Client: My target is a methylated-DNA--[protein]-cysteine S-methyltransferase, a DNA repair protein, from a Patescibacteria bacterium.

Target sequence: MNRFQYRVLKLTSEIPKGSITTYKILAEKLGTKAYKAVGSALKNNPTPIIIPCHRVVKSNGELGGFSSKVYRKEDLLREEGIEIKNNKIINFKERVYRF

Starting nanobody: EVQLQASGGGLVQAGGSLRLSCAASGRTSSIYPVAWFRQAPGKEREFVTAIVWELGTTSYTDSVKGRFTISRDNAKNTVYLEMNSLKPEDTAVYYCATVLKNRVTNSRSPNDYDYWGQGTQVTVSS

Modelled complex:
Amino acid sequence: MNRFQYRVLKLTSEIPKGSITTYKILAEKLGTKAYKAVGSALKNNPTPIIIPCHRVVKSNGELGGFSSKVYRKEDLLREEGIEIKNNKIINFKERVYRF
Amino acid sequence: EVQLQASGGGLVQAGGSLRLSCAASGRTSSIYPVAWFRQAPGKEREFVTAIVWELGTTSYTDSVKGRFTISRDNAKNTVYLEMNSLKPEDTAVYYCATVLKNRVTNSRSPNDYDYWGQGTQVTVSS
């Protein structure tokens, strides 16, 4: 695991169940504007769910990608009590976790 | 390639405590998550808790959160499960498991783990 991915996954681990954050918020916390690199680091997360990369979404409230063969991102979020309609988080502002 | 040895089970009264150990040997430098699963009679193995080796990140199933604590000792290549405030519903055979490959797509599924310790029985009496 490279140093950048380590930092991304470490912050991702802090997001509580029932909350989400955004790729932008993560990047800003790391002092970077490399949003695509943050997305790639999350996509390559070797331990999804335990490291809750499914809790990272787009700034517009859309879910974004998730590469699990077993679970869908929306199903994981719904199990945590997060409502989703038309690929968007309901009550997005109330769900956003800031580090 | 990797051997896991789970220990520390026993009989305890409700409200009591136990500490389980999962000692790893062999090619331990590439272990990524170490997880505890449990299996009650007649039930499927269920996820209890996990720790991610490199990050120290922990995850717990809801029914044990606040009562169980997973930790590791890097020098001993051992993961511990401190179980407090035990309930009869915690009665099960407890297994530790790990995986070395970067293929874990559901780290709470037993099917994603390649290496398993032998179980250790935990029995909580009322």
């Amino acid at each position: 695991m490279n140093r950048f991915q380590y930092r991304v996954l470490k912050l991702t681990s802090e997001i509580p169940k029932g909350s989400i954050t955004t790729y932008k918020i993560l990047a800003e916390k790391l002092g970077t504007k490399a949003y695509k690199a943050v997305g790639s680091a999350l996509k390559n997360n070797p331990t999804p769910i335990i490291i809750p990369c499914h809790r990272v979404v787009k700034s517009n409230g859309e879910l974004g990608g998730f590469s699990s063969k077993v679970y869908r991102k929306e199903d994981l979020l719904r199990e945590e009590g997060i409502e989703i309609k038309n690929n968007k988080i309901i009550n997005f502002k109330e769900r956003v976790y800031r580090f | 390639e990797v051997q896991l040895q789970a220990s520390g089970g026993g009989l305890v009264q409700a409200g009591g405590s136990l500490r389980l150990s999962c000692a790893a040997s062999g090619r331990t430098s590439s272990i990524y998550p170490v997880a505890w699963f449990r299996q009650a009679p007649g039930k499927e193995r269920e996820f209890v808790t996990a720790i991610v080796w490199e990050l120290g990140t922990t995850s717990y199933t809801d029914s044990v959160k606040g009562r169980f604590t997973i930790s590791r000792d890097n020098a001993k290549n051992t993961v511990y499960l401190e179980m407090n405030s035990l309930k009869p519903e915690d009665t099960a055979v407890y297994y530790c498991a790990t995986v070395l490959k970067n293929r874990v797509t559901n780290s709470r599924s037993p099917n994603d783990y390649d290496y398993w310790g032998q179980g250790t029985q935990v029995t909580v009496s009322s």

Where is the site?

Consultant: Numbering each chain sequentially, the nanobody's CDR2 meets the target helix bearing Tyr6, Leu9, Lys10 and Ser13, plus Ile50 and Ile51. CDR1 covers Met1, Pro46 and Thr47, and CDR3 reaches Ile50 and Tyr71. All structures and outcomes here are computed, not measured. The best design so far is our template; changed residues are always the binder's, and those they touch are the target's.

Client: Leu55 nestles against Tyr6, Leu9, Lys10 and Ile51, and Ser59 against Ile50. How do tyrosine in place of Leu55 and threonine in place of Ser59 affect binding?

Consultant: They erode predicted binding. The variant has no reliable placement; perhaps the larger side chains crowd the interface.

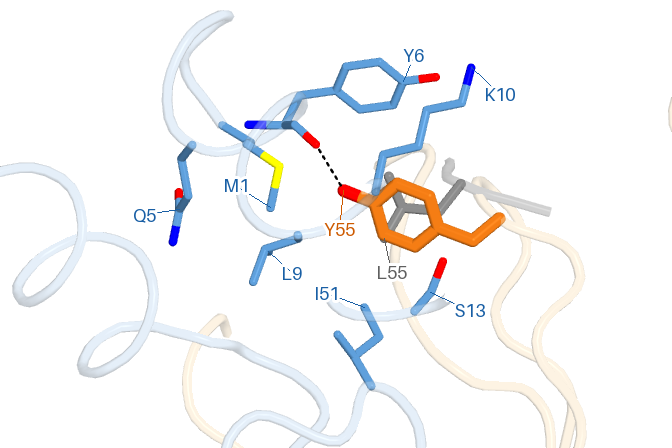
Tyrosine in place of Leu55 near target Tyr6 and Lys10, with old side chain gray, new orange and target blue. In every panel, a dashed line is a polar contact in that particular model; a bond that most other predictions lack is treated as absent in the text.

Client: Asn102 grazes Pro46, and Arg103 has no lasting contact. Tighter or looser with lysine in place of each?

Consultant: Tighter, in prediction, so both enter the template. Lys102 still only grazes Pro46, but Lys103 hydrogen-bonds to Ser67 and the Lys43 backbone, which may explain the gain.

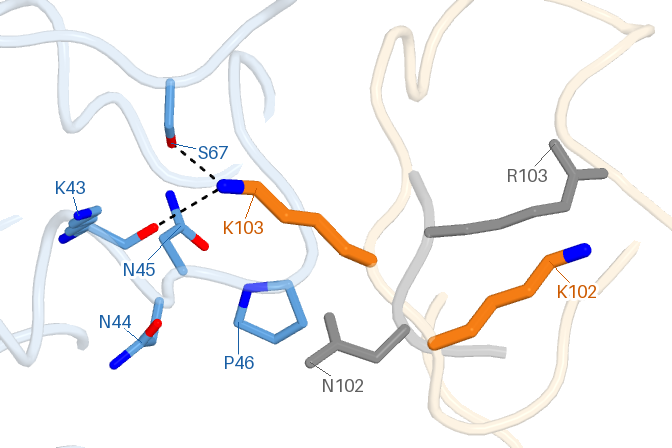
Lysines in place of Asn102 and Arg103, near target Lys43, Pro46 and Ser67.

Client: Pro33 rests on Thr47, and Thr105's backbone hydrogen-bonds to Ser68. How would arginine in place of Pro33 and tyrosine in place of Thr105 fare?

Consultant: Likely far worse than the template. No dependable pose emerges; either bulky newcomer might clash with the target's loops.

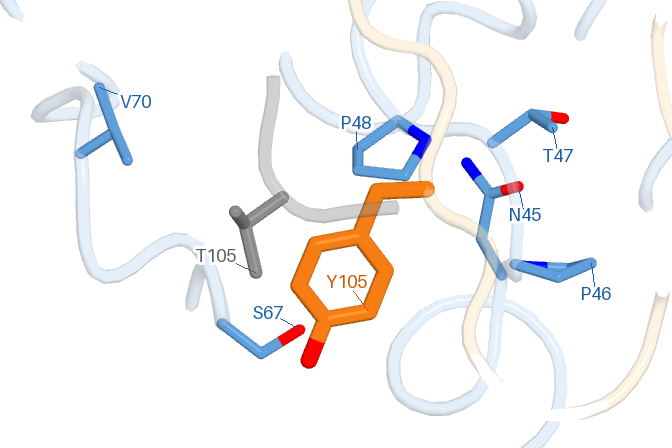
Tyrosine in place of Thr105, overlaid on the template's pose near target Pro48 and Val70.

Client: Would valine in place of Leu55, on the helix, and asparagine in place of Lys102, brushing Pro46, give me a better binder?

Consultant: No, a predicted equivalent, so the template stays. Val55 trades Leu9 for Met1 and keeps the other contacts, including a backbone hydrogen bond to Lys10. Asn102 has no persistent partner. A smaller hydrophobic residue apparently suffices at 55.

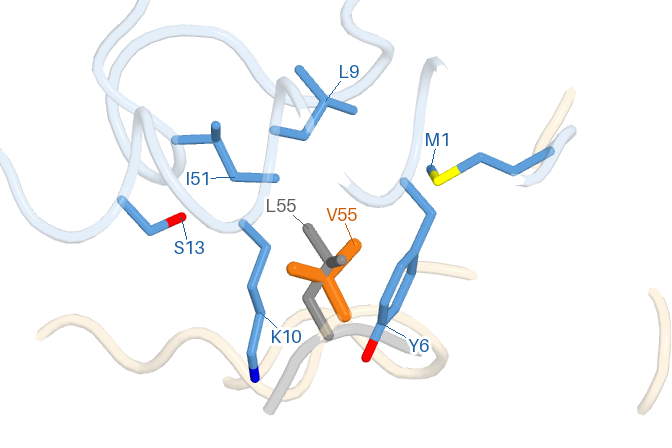
Valine in place of Leu55, near target Met1, Tyr6 and Ile51.

Client: Val52 contacts Thr47, Ile50 and Ile51, while Lys103 bonds to Lys43 and Ser67. Is asparagine in place of Val52 with leucine in place of Lys103 a downgrade?

Consultant: Yes, a large predicted downgrade, with no trustworthy pose. Asparagine probably suits the oily isoleucines poorly, and leucine's side chain cannot hydrogen-bond.

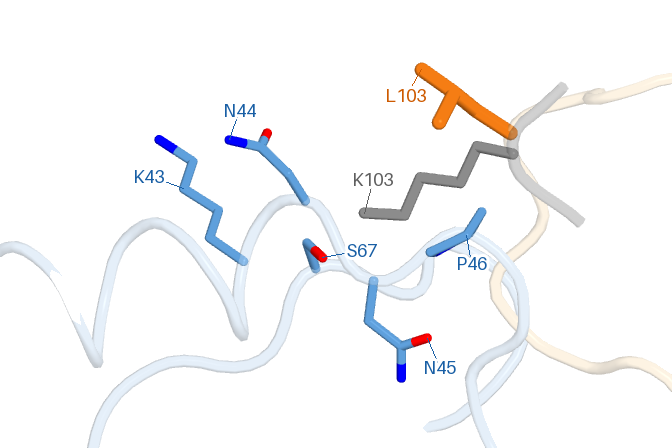
Leucine in place of Lys103, overlaid on the template's pose near target Lys43 and Ser67.

Client: Would serine in place of Leu55, against the helix, and proline in place of Thr105, bonded to Ser68, make it stickier?

Consultant: No, likely much less sticky, and the placement is uncertain. Serine offers little hydrophobic surface, and proline lacks a backbone hydrogen to donate; either could be responsible.

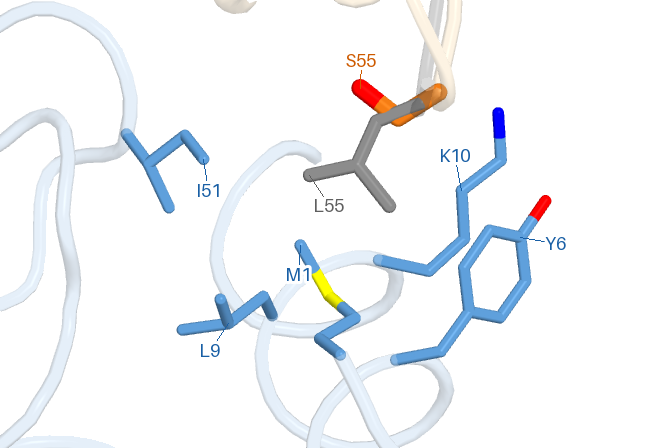
Serine in place of Leu55, overlaid on the template's pose near target Tyr6 and Leu9.

Client: Thr57 hydrogen-bonds to Ser13, and Tyr113 skims Ile50. What do arginine in place of Thr57 and methionine in place of Tyr113 do?

Consultant: They sharply erode predicted binding, leaving no credible pose. Arginine may be too long for the space beside the helix.

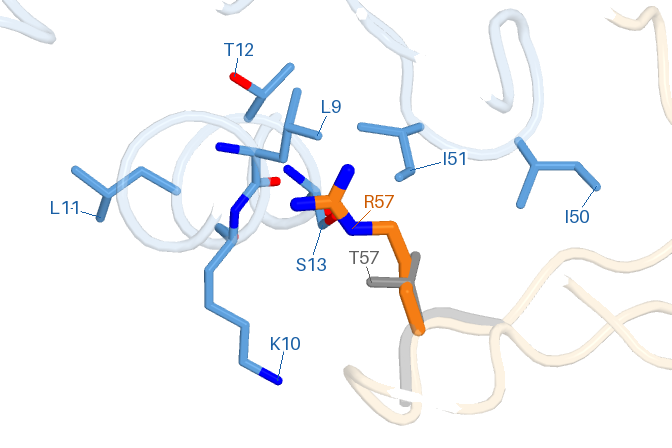
Arginine in place of Thr57, overlaid on the template's pose near target Ser13 and Ile50.

Client: Glu54 lies against Met1, and Lys103 bonds to Lys43 and Ser67. Tighter or looser with valine in place of Glu54 and glutamine in place of Lys103?

Consultant: Looser, by prediction. The pose is doubtful, so contacts cannot tell us why.

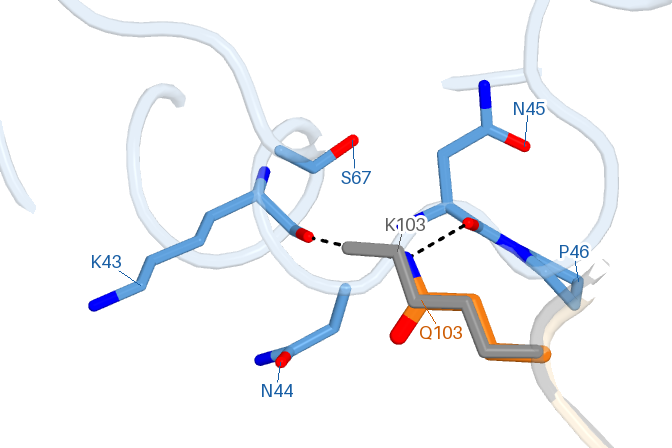
Glutamine in place of Lys103, near target Lys43 and Ser67.

Client: How would valine in place of Thr57 and arginine in place of Lys103 fare, given the present bonds to Ser13, Lys43 and Ser67?

Consultant: Likely on par with the template, which stays. Val57 touches Ser13 without a hydrogen bond, and Arg103 has no stable contact. Those bonds therefore seem dispensable, which weakens my earlier explanation for Lys103.

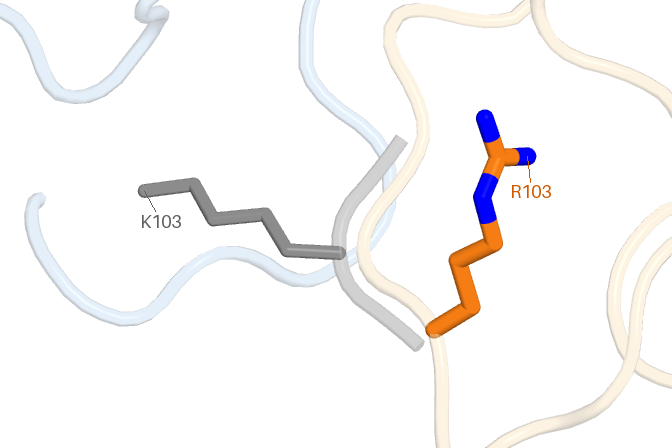
Arginine in place of Lys103, with the old binder overlaid on the new pose and no target residue close enough to draw.

Client: Tyr32 covers Met1, Pro46 and Thr47, and Ser59 touches Ile50. Would tryptophan in place of Tyr32 and glutamine in place of Ser59 give a better binder?

Consultant: No, a worse one is expected, with no clear placement. Both add bulk, possibly more than fits.

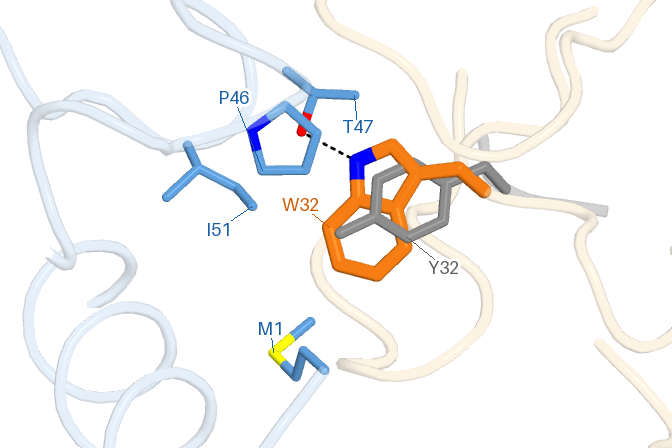
Tryptophan in place of Tyr32, near target Met1, Pro46 and Thr47.

Client: Leu55 sits on the helix, and Val104 shares a backbone hydrogen bond with Pro46. Is tryptophan in place of Leu55 with tyrosine in place of Val104 a downgrade?

Consultant: Yes, a steep predicted downgrade. The pose is unresolved; large rings may not fit where compact side chains sat.

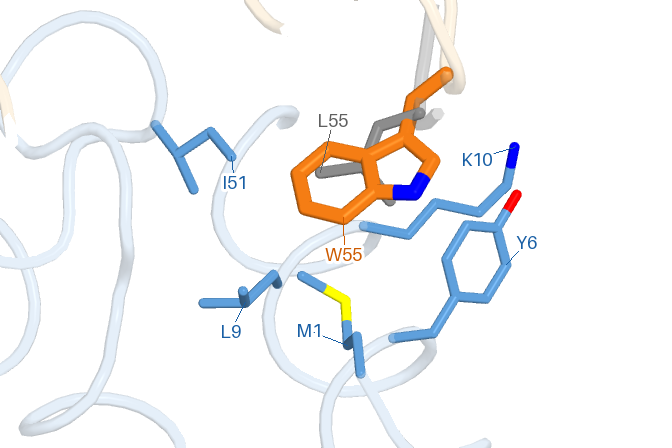
Tryptophan in place of Leu55, near target Tyr6, Leu9 and Lys10.

Client: Tyr32 and Pro33 both touch Thr47, and Tyr32 also Met1 and Pro46. Would leucine in place of each make it stickier?

Consultant: Yes, likely stickier, and both join the template. Leu32 contacts Pro46 and Thr47, and Leu33 contacts Thr47. Binder Leu55, Lys103 and Thr105 gain Met1, Pro46 and Val70, respectively. Better nonpolar fit seems to outweigh the losses, including binder Asp62's salt bridge to target Lys17.

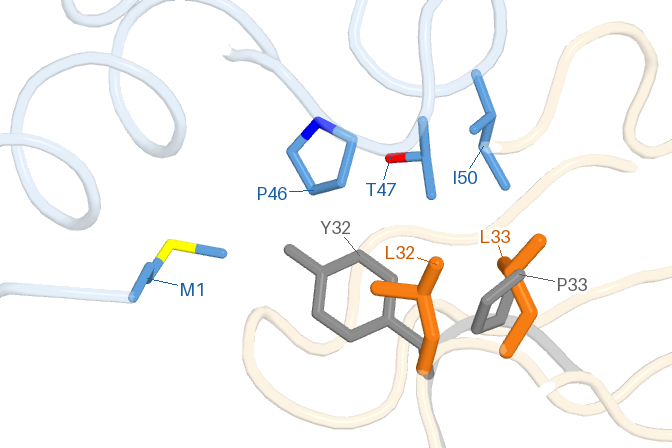
Leucines in place of Tyr32 and Pro33, near target Pro46 and Thr47.

Client: Leu32 lies on Pro46 and Thr47; Lys103 now contacts Lys43, Pro46, Pro48 and Ser67. What about arginine in place of Leu32 and glycine in place of Lys103?

Consultant: They erode predicted binding. Arg32 finds no regular partner and Gly103 merely brushes Pro46, so lost packing on this proline-rich loop is a plausible cause.

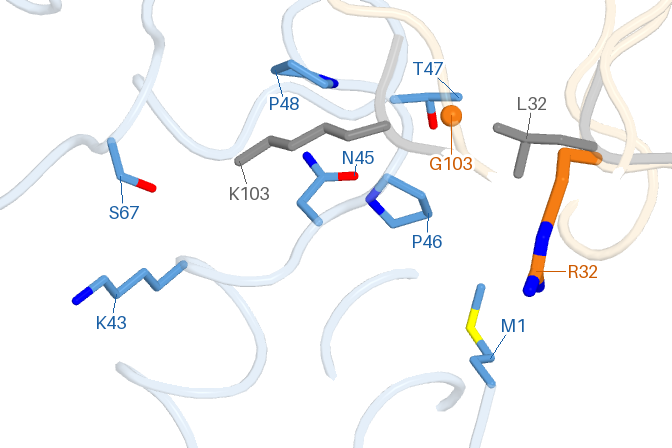
Arginine in place of Leu32 and glycine in place of Lys103, near target Pro46, Thr47 and Pro48.

Client: Tighter or looser with alanine in place of Leu32, on that same loop, and lysine in place of Ser59, on Ile50?

Consultant: Predicted looser. Lys59 still meets Ile50, but Ala32 hardly reaches Pro46 and Thr47, presumably being too short. Binder Thr57 also loses its Ser13 bond and Ile50 contact.

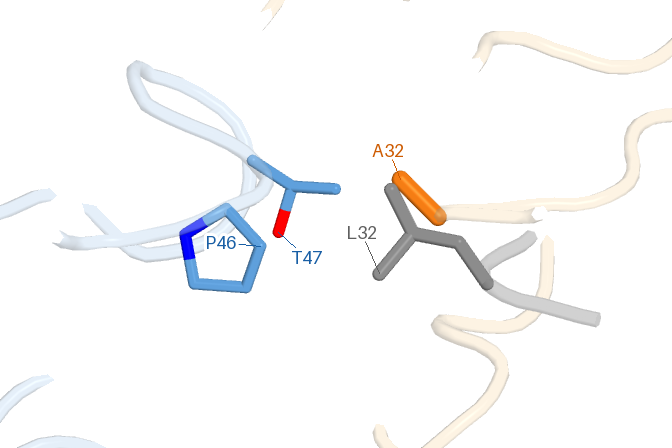
Alanine in place of Leu32, near target Pro46 and Thr47.

Client: Val99 has no consistent contact, and Thr105 touches Val70. How would threonine in place of Val99 and aspartate in place of Thr105 fare?

Consultant: Likely far better, and both go into the template. Asp105 settles against Pro48, Ser68 and Tyr71 and hydrogen-bonds to Ser68, although binder Lys103 loses bonds to Lys43 and Ser67. A short hydrogen-bond acceptor plausibly suits this loop. Thr99 stays off the target, but could contribute indirectly.

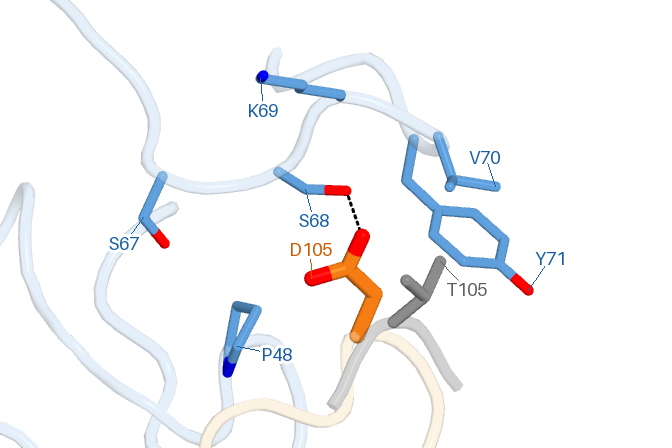
Aspartate in place of Thr105, near target Pro48, Ser68 and Tyr71.

Client: Leu33 touches Thr47, and Leu55 touches Met1, Tyr6, Leu9 and Ile51. Would serine in place of Leu33 and threonine in place of Leu55 give a better binder?

Consultant: No, a much worse one is predicted, without a convincing pose. Threonine resembles the tolerated valine in shape, which points to its polarity or to the loss of Leu33.

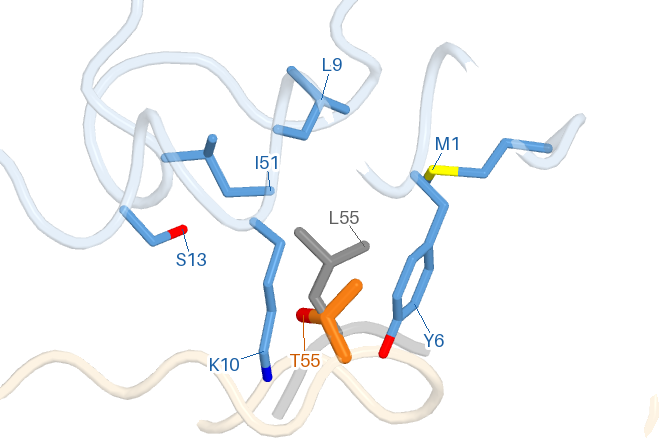
Threonine in place of Leu55, overlaid on the template's pose near target Tyr6 and Ile51.

Client: Thr58 skims Ile50, and Asn106 leans on Tyr71 and hydrogen-bonds to it. Is arginine in place of Thr58 with aspartate in place of Asn106 a downgrade?

Consultant: Yes, a predicted downgrade. Both keep their contacts, which leaves the drop unexplained, though binder Leu33 loses Thr47 and Lys103 loses Pro48 and Ser67.

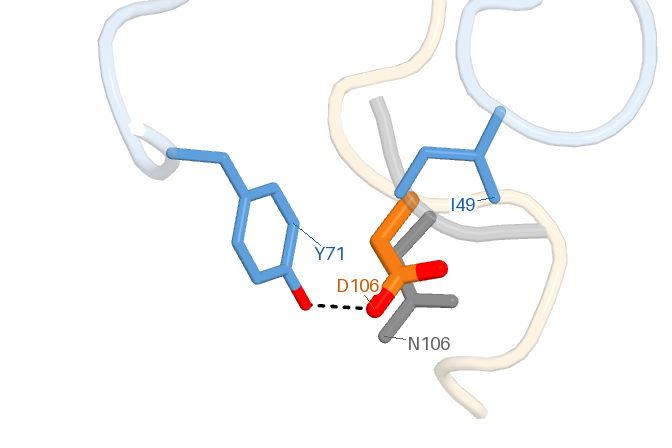
Aspartate in place of Asn106, near target Ile49 and Tyr71.

Client: Lys102 grazes Pro46, and Val104 pairs with its backbone. Would arginine in place of Lys102 and alanine in place of Val104 make it stickier?

Consultant: No, likely far less sticky. Arg102 presses on Pro46, but Ala104's backbone bonds to Ser68 instead, and binder Asp105 loses Pro48 and Ser68. CDR3 appears to slip out of position.

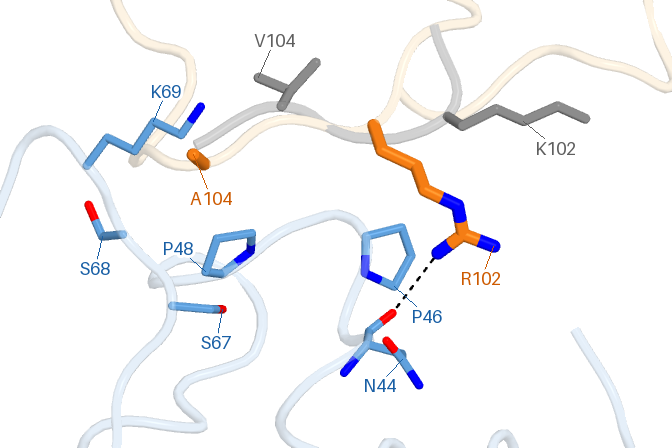
Arginine in place of Lys102 and alanine in place of Val104, with the old binder overlaid on the new pose near target Pro46 and Ser68.

Client: Which design is best overall?

Consultant: The one carrying Leu32, Leu33, Thr99, Lys102, Lys103 and Asp105, predicted to bind far better than the start, with a confidently modelled interface: EVQLQASGGGLVQAGGSLRLSCAASGRTSSILLVAWFRQAPGKEREFVTAIVWELGTTSYTDSVKGRFTISRDNAKNTVYLEMNSLKPEDTAVYYCATTLKKKVDNSRSPNDYDYWGQGTQVTVSS

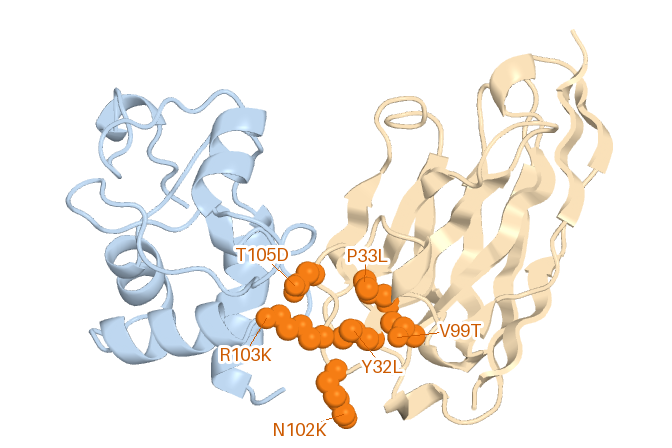
The final complex, target pale blue and binder pale orange, with side chains that differ from the start as orange spheres.

Client: What does this target want from a binder?

Consultant: Changes came in pairs, so individual preferences are inferred. The predictions favor medium-sized hydrophobic side chains: leucines at binder positions 32 and 33 on the target's Pro46 and Thr47, valine at 52 on Ile50 and Ile51, and leucine or valine at 55 against the helix. They favor small residues at 57 and 59, beside Ser13 and Ile50.

In CDR3, they favor a long side chain such as lysine at 103, valine at 104 with its backbone bonded to Pro46, aspartate at 105 for Ser68, and asparagine at 106 for Tyr71. They argue against large rings at 55, 104 and 105, proline at 105, arginine at 32, 33 and 57, and small polar residues at the hydrophobic contacts.